A methionine sits near the middle of the binding site, on a helix of a DUF5082 domain-containing protein from Bacillaceae. Both helices of our starting design, a 74-residue minibinder, lean on it, and around it runs a long hydrophobic strip edged with charges. Every structure and outcome here is a computed prediction, and none comes from an assay.

The target: MDNSYQISQLTSEISTFNGVIKDNNEKIGRLEDSKIKIIADQDELSMQKGAVNQPDLSSETWQGKHTNDFLDKRENIKQEYNNMMNTQVGILLDNIANAIERLKKANLDLSSSIETNRYRIRQLREMEDD

The starting binder, our first parent sequence: NKKKDKKQDKEAYRLVKLIIKLKKLVEKMMKLSEAINHKKAAKKYKKLRKIFVRLLDAITYVLRVAYGKDPEDD

Co-folded model of the target and the binder:
């Protein structure tokens, strides 16, 4: 009743599961770092919001025709800037949080599988003590 | 888990496209400000462009790490 091949297989699976946990923890750390950087850029963009109102032009200072194109482009920037700041960055930050939670749950499941394999190895070794 | 979470990929790509569009518009505003010799405005738009570049880099990293995608693989 030699269970050494089965024990070796279960031990190899534990090594694999631990490798995946390590990789997932690295991904979690990178996602958390990226979240911090995105929040910092969001804050700096909030501080720089007034830049899109410059220069302060009237139709009379630029001969009118080119000024209208300039003002139209500036208004387009204001609208897209607000959408980015008020909506799209928030959605991204939520999605990053969800990705982190999925990786943490995967690690909990892997830890449970390791525990199951360690229990089975113990059973197989106890059967050999006869 | 047969889940295909492509909806989050589309949201992230939409944000990337929006920031690229904003970067191009800010570059044009920078050039227009320079054309009228308004150096203060040109500097402010140049700073906005730099922030958009940093934000794009961070989002690209998220796409690569979280979703195995690289939108700037070219």

The binder's Lys47, on its second helix, rests against target Gln48. Before K47R goes on an order sheet, should we expect it to hurt binding? No, it is predicted to be essentially neutral. Arginine keeps the contact, as another long, positive side chain might, and binder Asp5 gains a salt bridge to target Arg102. The change is not kept.

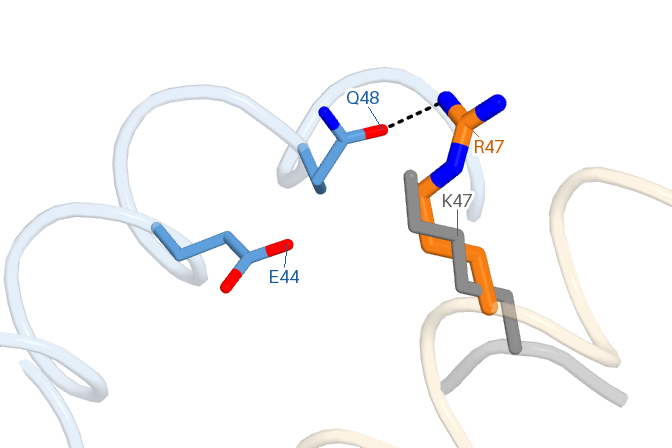
K47R beside target Glu44 and Gln48, with the old side chain gray, the new one orange and target residues blue. The close-ups each come from a single predicted structure, whose polar contacts are dashed; the text goes by what most predictions agree on, which may be fewer bonds.

On the first helix, binder Lys21 forms a salt bridge with target Glu80. Is binding impaired by K21E/K47D, which also replaces the lysine beside target Gln48? Yes, predicted binding is impaired, and no reliable pose emerges. The new acids may be repelled by target Glu80 and Glu44, though we cannot divide the blame.

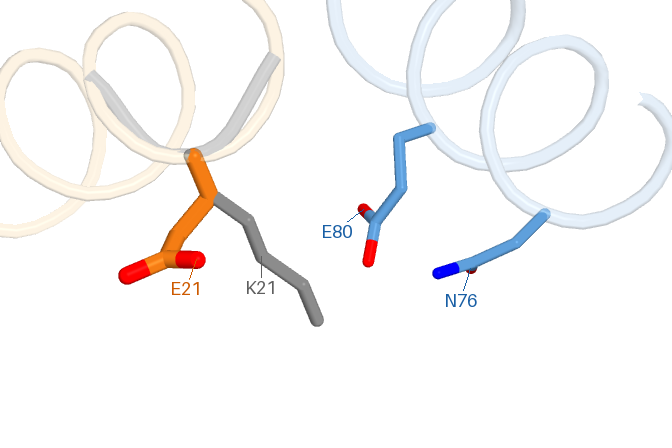
K21E with target Asn76 and Glu80.

Binder Ala41 nestles against target Gln54 and Pro55, and binder Leu55 against target Ile38 and Asp41. What is the verdict on A41R/L55W? Unfavorable: weaker predicted binding, with no dependable placement. Both replacements are bulkier, so either could crowd the interface.

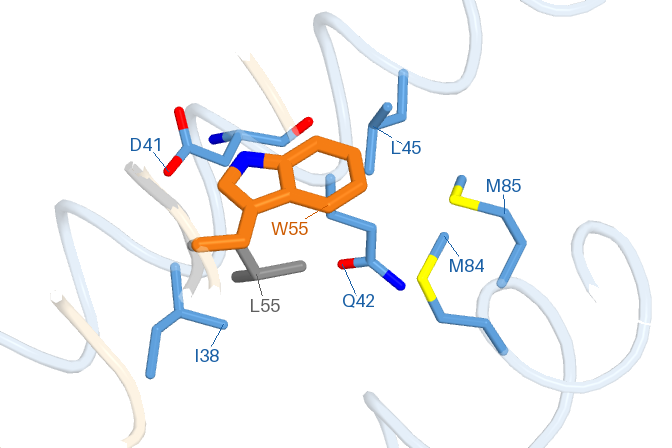
L55W laid onto the earlier pose, among target residues including Ile38, Asp41, Leu45 and Met84.

Binder Leu18 touches target Glu80 and that central methionine, Met84. Would you expect L18V to keep, gain or lose binding? It is predicted to keep it. The shorter valine only grazes target Glu80 and Gln88, while binder Val62 picks up target Leu31. Leucine's full reach seems dispensable here, but the parent sequence stands.

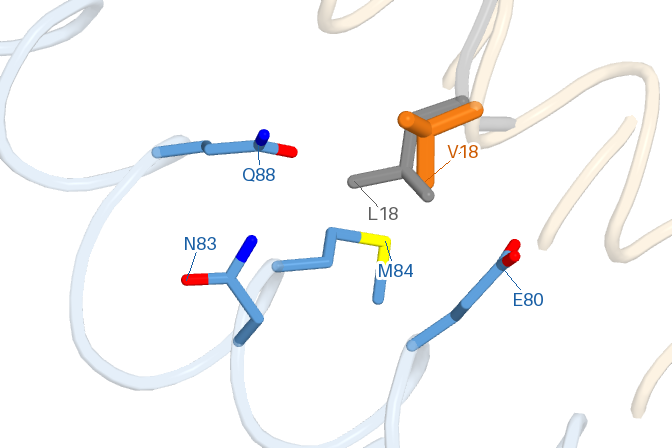
L18V with target Glu80, Asn83, Met84 and Gln88.

Binder Glu11 lies against target Ile91 and hydrogen-bonds to Asn95, while binder Lys47 meets target Gln48. Does E11N/K47P weaken the interaction? Yes, the computed interaction weakens, and the pose becomes uncertain. Proline probably disturbs the second helix, since it cannot donate a backbone hydrogen bond, but losing Glu11 may matter too.

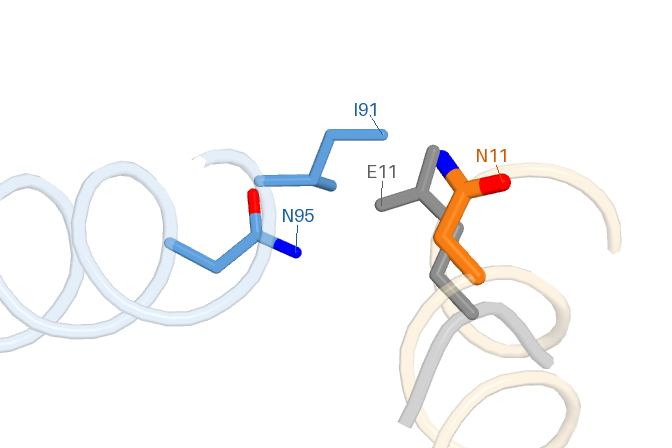
E11N with target Ile91 and Asn95.

Binder Ala35, at the end of the first helix, has no stable partner, whereas binder Val65 touches target Lys27, Arg30 and Leu31. Judge A35P/V65N: does binding drop? No, in the prediction it holds steady. Pro35 also lacks a partner, and Asn65 makes a backbone hydrogen bond with target Arg30. That bond may offset lost packing, which includes contacts elsewhere with target Val52 and Pro55. Neither change is kept.

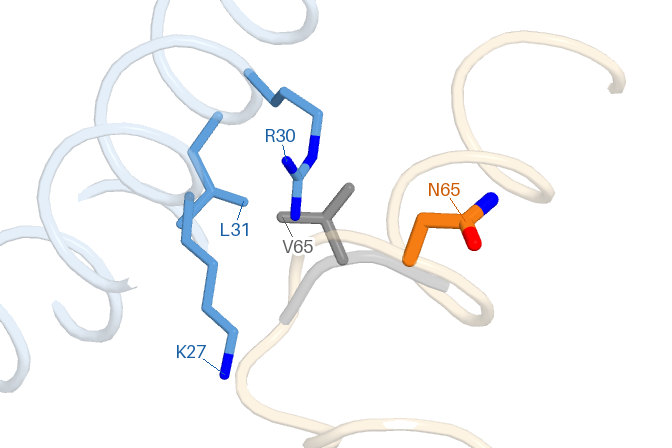
V65N with target Lys27, Arg30 and Leu31.

E11K/A35V reverses the binder's charge next to target Ile91 and Asn95 and enlarges the unpartnered alanine. Does it hurt? Yes, predicted binding suffers, leaving no trustworthy pose to inspect. Lysine may be unwelcome toward the target's Arg102 end, and valine suits helices less well than alanine, so either could contribute.

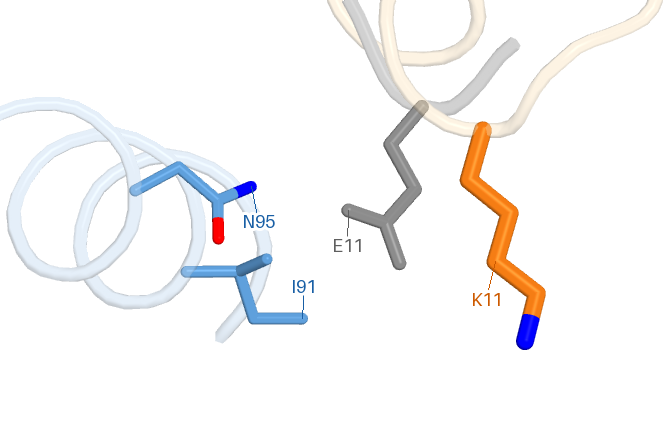
E11K with target Ile91 and Asn95.

Binder Tyr61, late in the second helix, both leans on and hydrogen-bonds to target Arg30. Is binding impaired by Y61D? Not at all; it is predicted to be enhanced. Asp61 merely brushes target Ser34, but binder Lys47 gains a salt bridge to target Glu44, and binder Val62 reaches target Leu31. An acid plausibly suits the positive patch around target Lys27 and Arg30. Y61D joins the parent sequence.

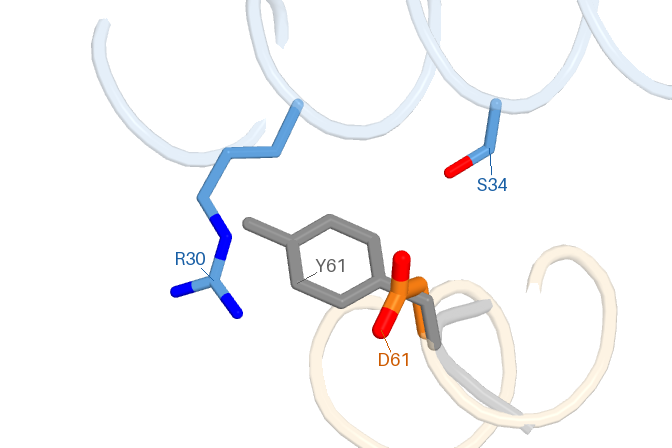
Y61D with target Arg30 and Ser34.

Binder Leu22 sits among target Ile77, Glu80, Tyr81 and Met84, and binder Lys28 just reaches target Lys73. What is your verdict on L22M/K28A? Indifferent: no real change in predicted binding. Met22 holds on to Ile77 and Tyr81, and Ala28 settles against Lys73. Gains and losses elsewhere seem to cancel, and the parent sequence stays.

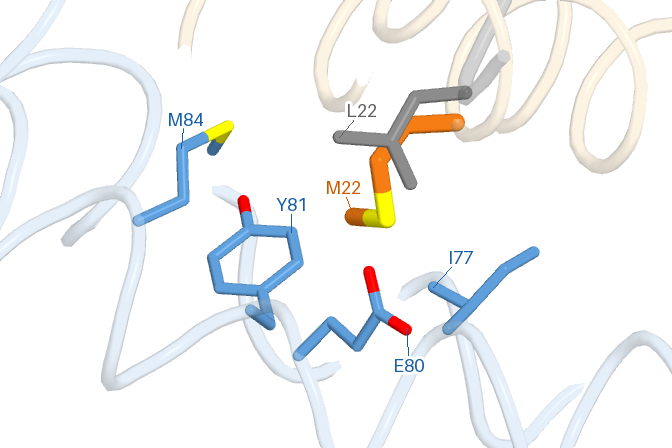
L22M with target Ile77, Glu80, Tyr81 and Met84.

Binder Ala12, early in the first helix, makes only glancing contact with target Leu92. Should A12E keep, gain or lose binding? It is predicted to gain, by a large margin. Glu12 itself has no lasting partner, but its neighbors rearrange. Binder Gln8 moves from target Asn95 to Arg102, and binder Glu11 forms a salt bridge with that arginine, leaving target Ile91 and trading its Asn95 hydrogen bond for packing. The added negative charge may draw this end of the helix toward Arg102. A12E is carried forward.

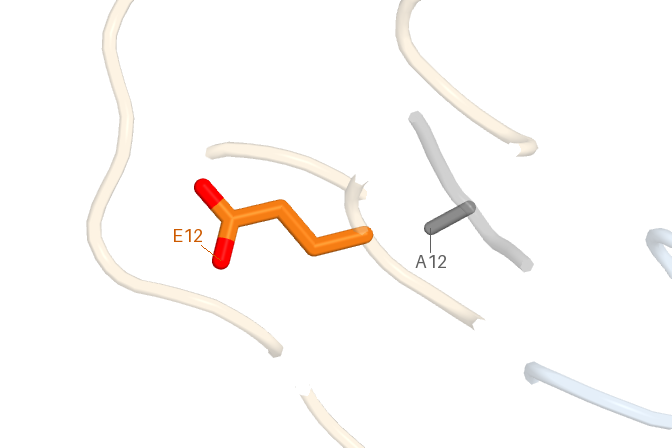
A12E, with the old binder laid onto the new pose and no target residue near enough to draw.

In this parent sequence, binder Ala35 lightly touches target Trp62. Does A35D weaken the interaction? Yes, the modelled interaction weakens greatly. Asp35 finds no steady partner, and far away binder Gln8 and Glu11 lose target Arg102, while the same helix gains contacts with target Glu80 and Gln88. The cost may lie in how the whole helix sits, since local contacts do not explain it.

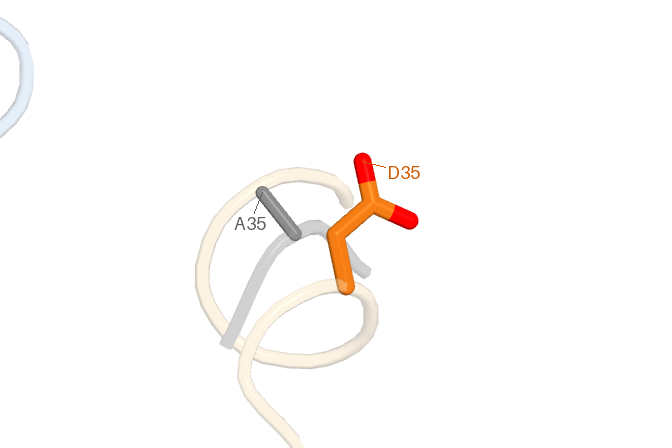
A35D, with the old binder laid onto the new pose and no target residue near enough to draw.

Binder Leu32 fits against target Phe70, Arg74 and Ile77. Judge L32M: does binding drop? Yes, predicted binding drops sharply. Met32 keeps Phe70 but exchanges the other two for target Lys73, and contacts shift along both binder helices. Leucine's branched shape may fill this spot in a way that flexible methionine cannot.

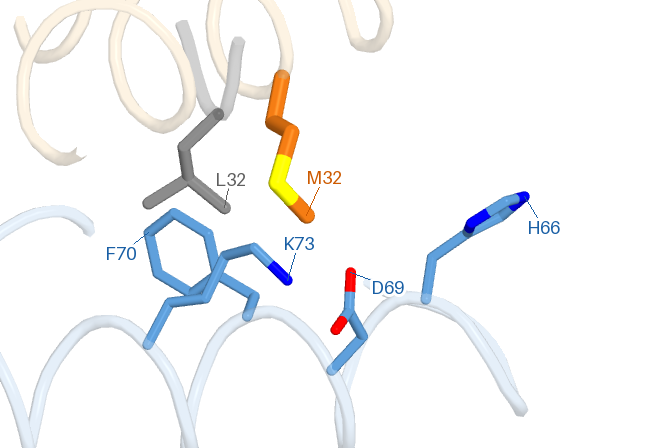
L32M, with the old binder laid onto the new pose, beside target His66, Asp69, Phe70 and Lys73.

Binder Gln8 rests on target Arg102, and binder Leu15 on target Leu92. If we order Q8R/L15K, should we expect binding to suffer? Yes, badly, and no convincing pose is found. Arginine would face a like charge, and lysine would put a charge on a hydrophobic surface; either could account for the loss.

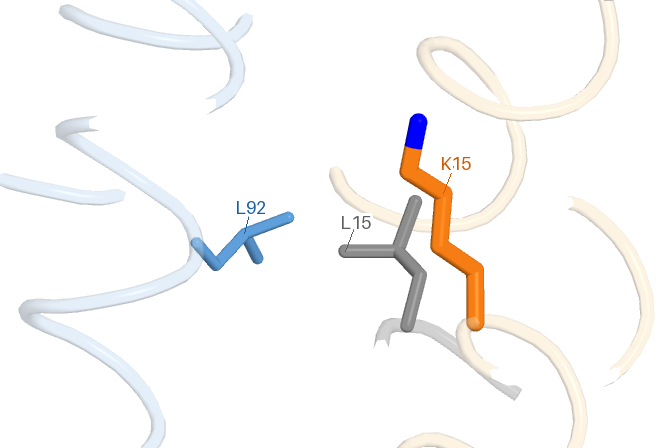
L15K with target Leu92.

A35D/A58T replaces the binder alanine that skims target Trp62 and another, in the second helix, that touches target Ile38. Is binding impaired? No, it is predicted to improve. Asp35 grazes target Lys73, and Thr58 contacts both target Ser34 and Ile38. Because A35D alone does so poorly in the same parent sequence, the comparison credits A58T, perhaps for filling space that alanine leaves empty. We have not seen A58T alone, and both changes are carried forward.

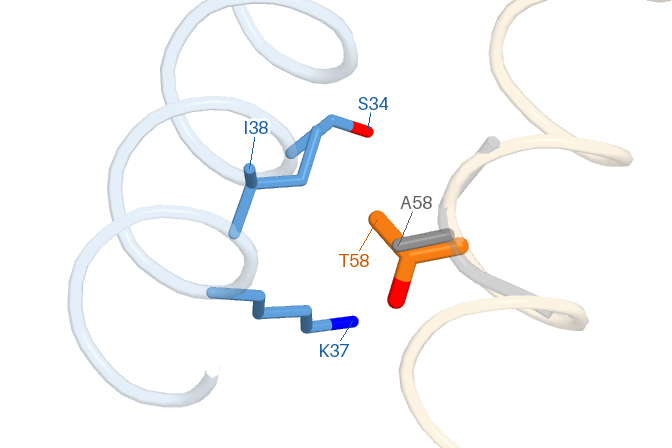
A58T with target Ser34, Lys37 and Ile38.

Binder Gln8 still meets target Arg102, and binder Leu32 still meets target Phe70, Arg74 and Ile77. What is the verdict on Q8N/L32D? Unfavorable: much weaker predicted binding. Asp32 keeps Phe70 and pairs with target Lys73, but lies near the like charge of target Asp69. The pose shifts, Asn8 lands on target Asn95, and binder Glu11 loses its Arg102 salt bridge. Losing the leucine is a likely cause, given L32M, although this trial does not isolate it.

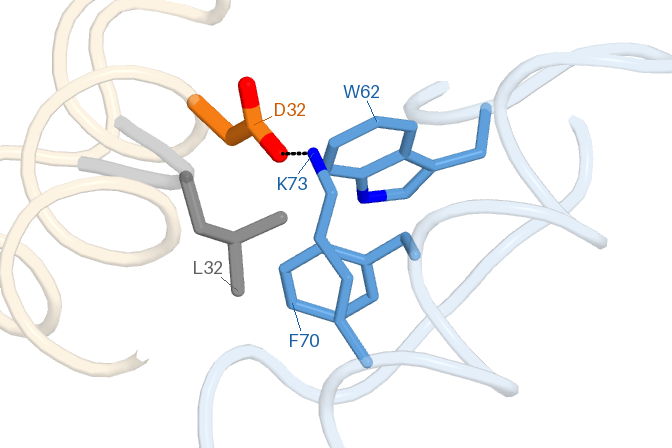
L32D, with the old binder laid onto the new pose, beside target Trp62, Phe70 and Lys73.

Binder Met30, in the first helix, has no consistent contact with the target. Will M30L keep, gain or lose binding? It is expected to lose a great deal. Leu30 has no consistent contact either, yet the pose moves, separating binder Gln8 from target Arg102 and binder Glu11 from target Asn98. Direct contacts offer no explanation; perhaps the methionine helps set the binder's own helix packing.

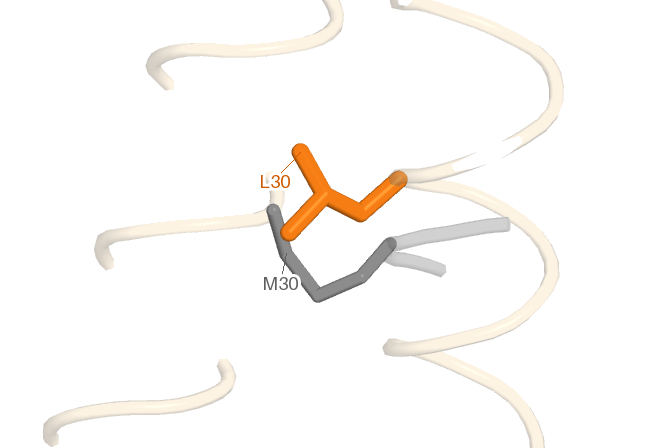
M30L, with the old binder laid onto the new pose and no target residue near enough to draw.

Binder Ile51, midway along the second helix, lies against target Asp41, Glu44 and Leu45. Does I51L weaken the interaction? No, the computed interaction is essentially unaffected. Leu51 retains Glu44 and Leu45, suggesting that a similar hydrophobic volume is enough. The parent sequence keeps isoleucine.

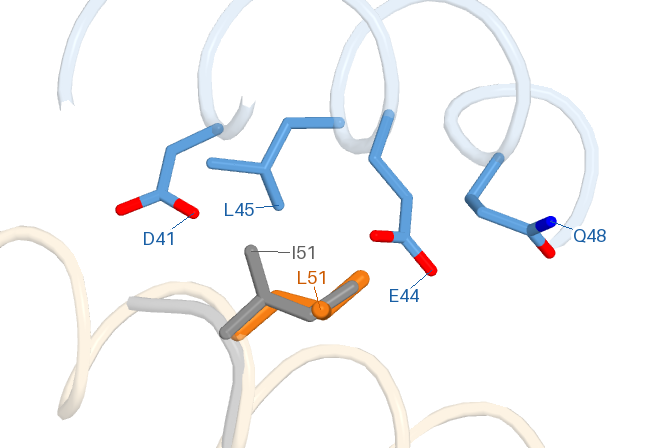
I51L with target Asp41, Glu44, Leu45 and Gln48.

Binder Lys47 now only skims target Glu44 and Gln48, while binder Gln8 remains on target Arg102. Judge Q8N/K47Y: does binding drop? No, predicted binding holds steady. Asn8 hydrogen-bonds to Arg102, and Tyr47 lies across Glu44 and Gln48, hydrogen-bonding to the former. Lost contacts with target Ala51, Gln54 and Asn98 may balance these gains, and neither change is kept.

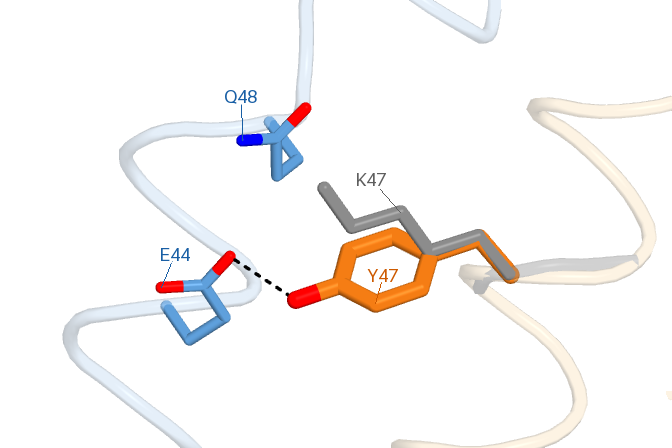
K47Y with target Glu44 and Gln48.

The best design overall carries A12E/A35D/A58T/Y61D and is predicted to bind far better than the start, with a confidently modelled interface.

Its sequence: NKKKDKKQDKEEYRLVKLIIKLKKLVEKMMKLSEDINHKKAAKKYKKLRKIFVRLLDTITDVLRVAYGKDPEDD

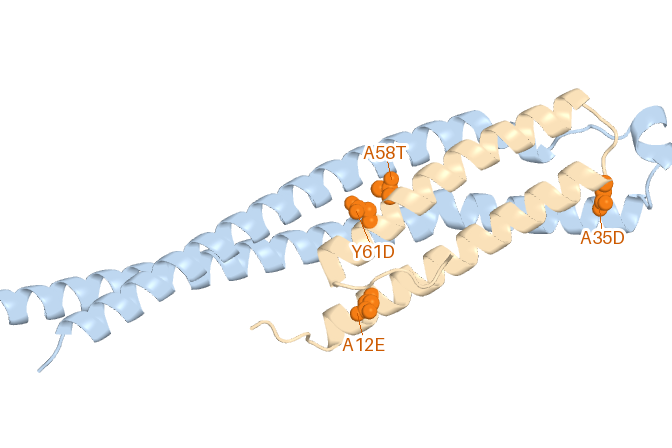
The whole final complex, with the target pale blue, the binder pale orange and the side chains that differ from the start as orange spheres.

So what does this target want from a binder? The predictions favor two helices that lay hydrophobic side chains along its strip. On the first, binder Leu15, Leu18 and Leu22 cover target Leu92 and Met84, while binder Leu25, Met29 and Leu32 gather around target Ile77, with Leu32 also reaching Phe70. On the second, binder Leu48, Ile51, Phe52 and Leu55 cover target Tyr81, Leu45 and Ile38, and binder Val62 and Val65 meet target Leu31. Binder Tyr45 hydrogen-bonds to the target's backbone, and threonine is favored at binder position 58, against target Ser34 and Ile38. Many of these roles rest on the modelled structure alone.

At the edges, the predictions favor complementary charges. Binder Lys28 pairs with target Glu80, and binder Arg54 with target Asp41 and Glu44. Each end of the site offers an arginine to an acid: binder Glu11 pairs with target Arg102, apparently helped by the neighboring Glu12, and in the final model binder Asp61 pairs with target Arg30. There is some latitude at binder positions 18 and 51 for similar hydrophobic residues, and at 47 for arginine or tyrosine.

The predictions argue against replacing binder Leu32 or Met30, even conservatively, and against Asp35 without Thr58. With less certainty, because these changes come in pairs, they disfavor positive charges at binder positions 8, 11 and 15, acids at 21 and 47, proline within the second helix, and bulk at 41 and 55.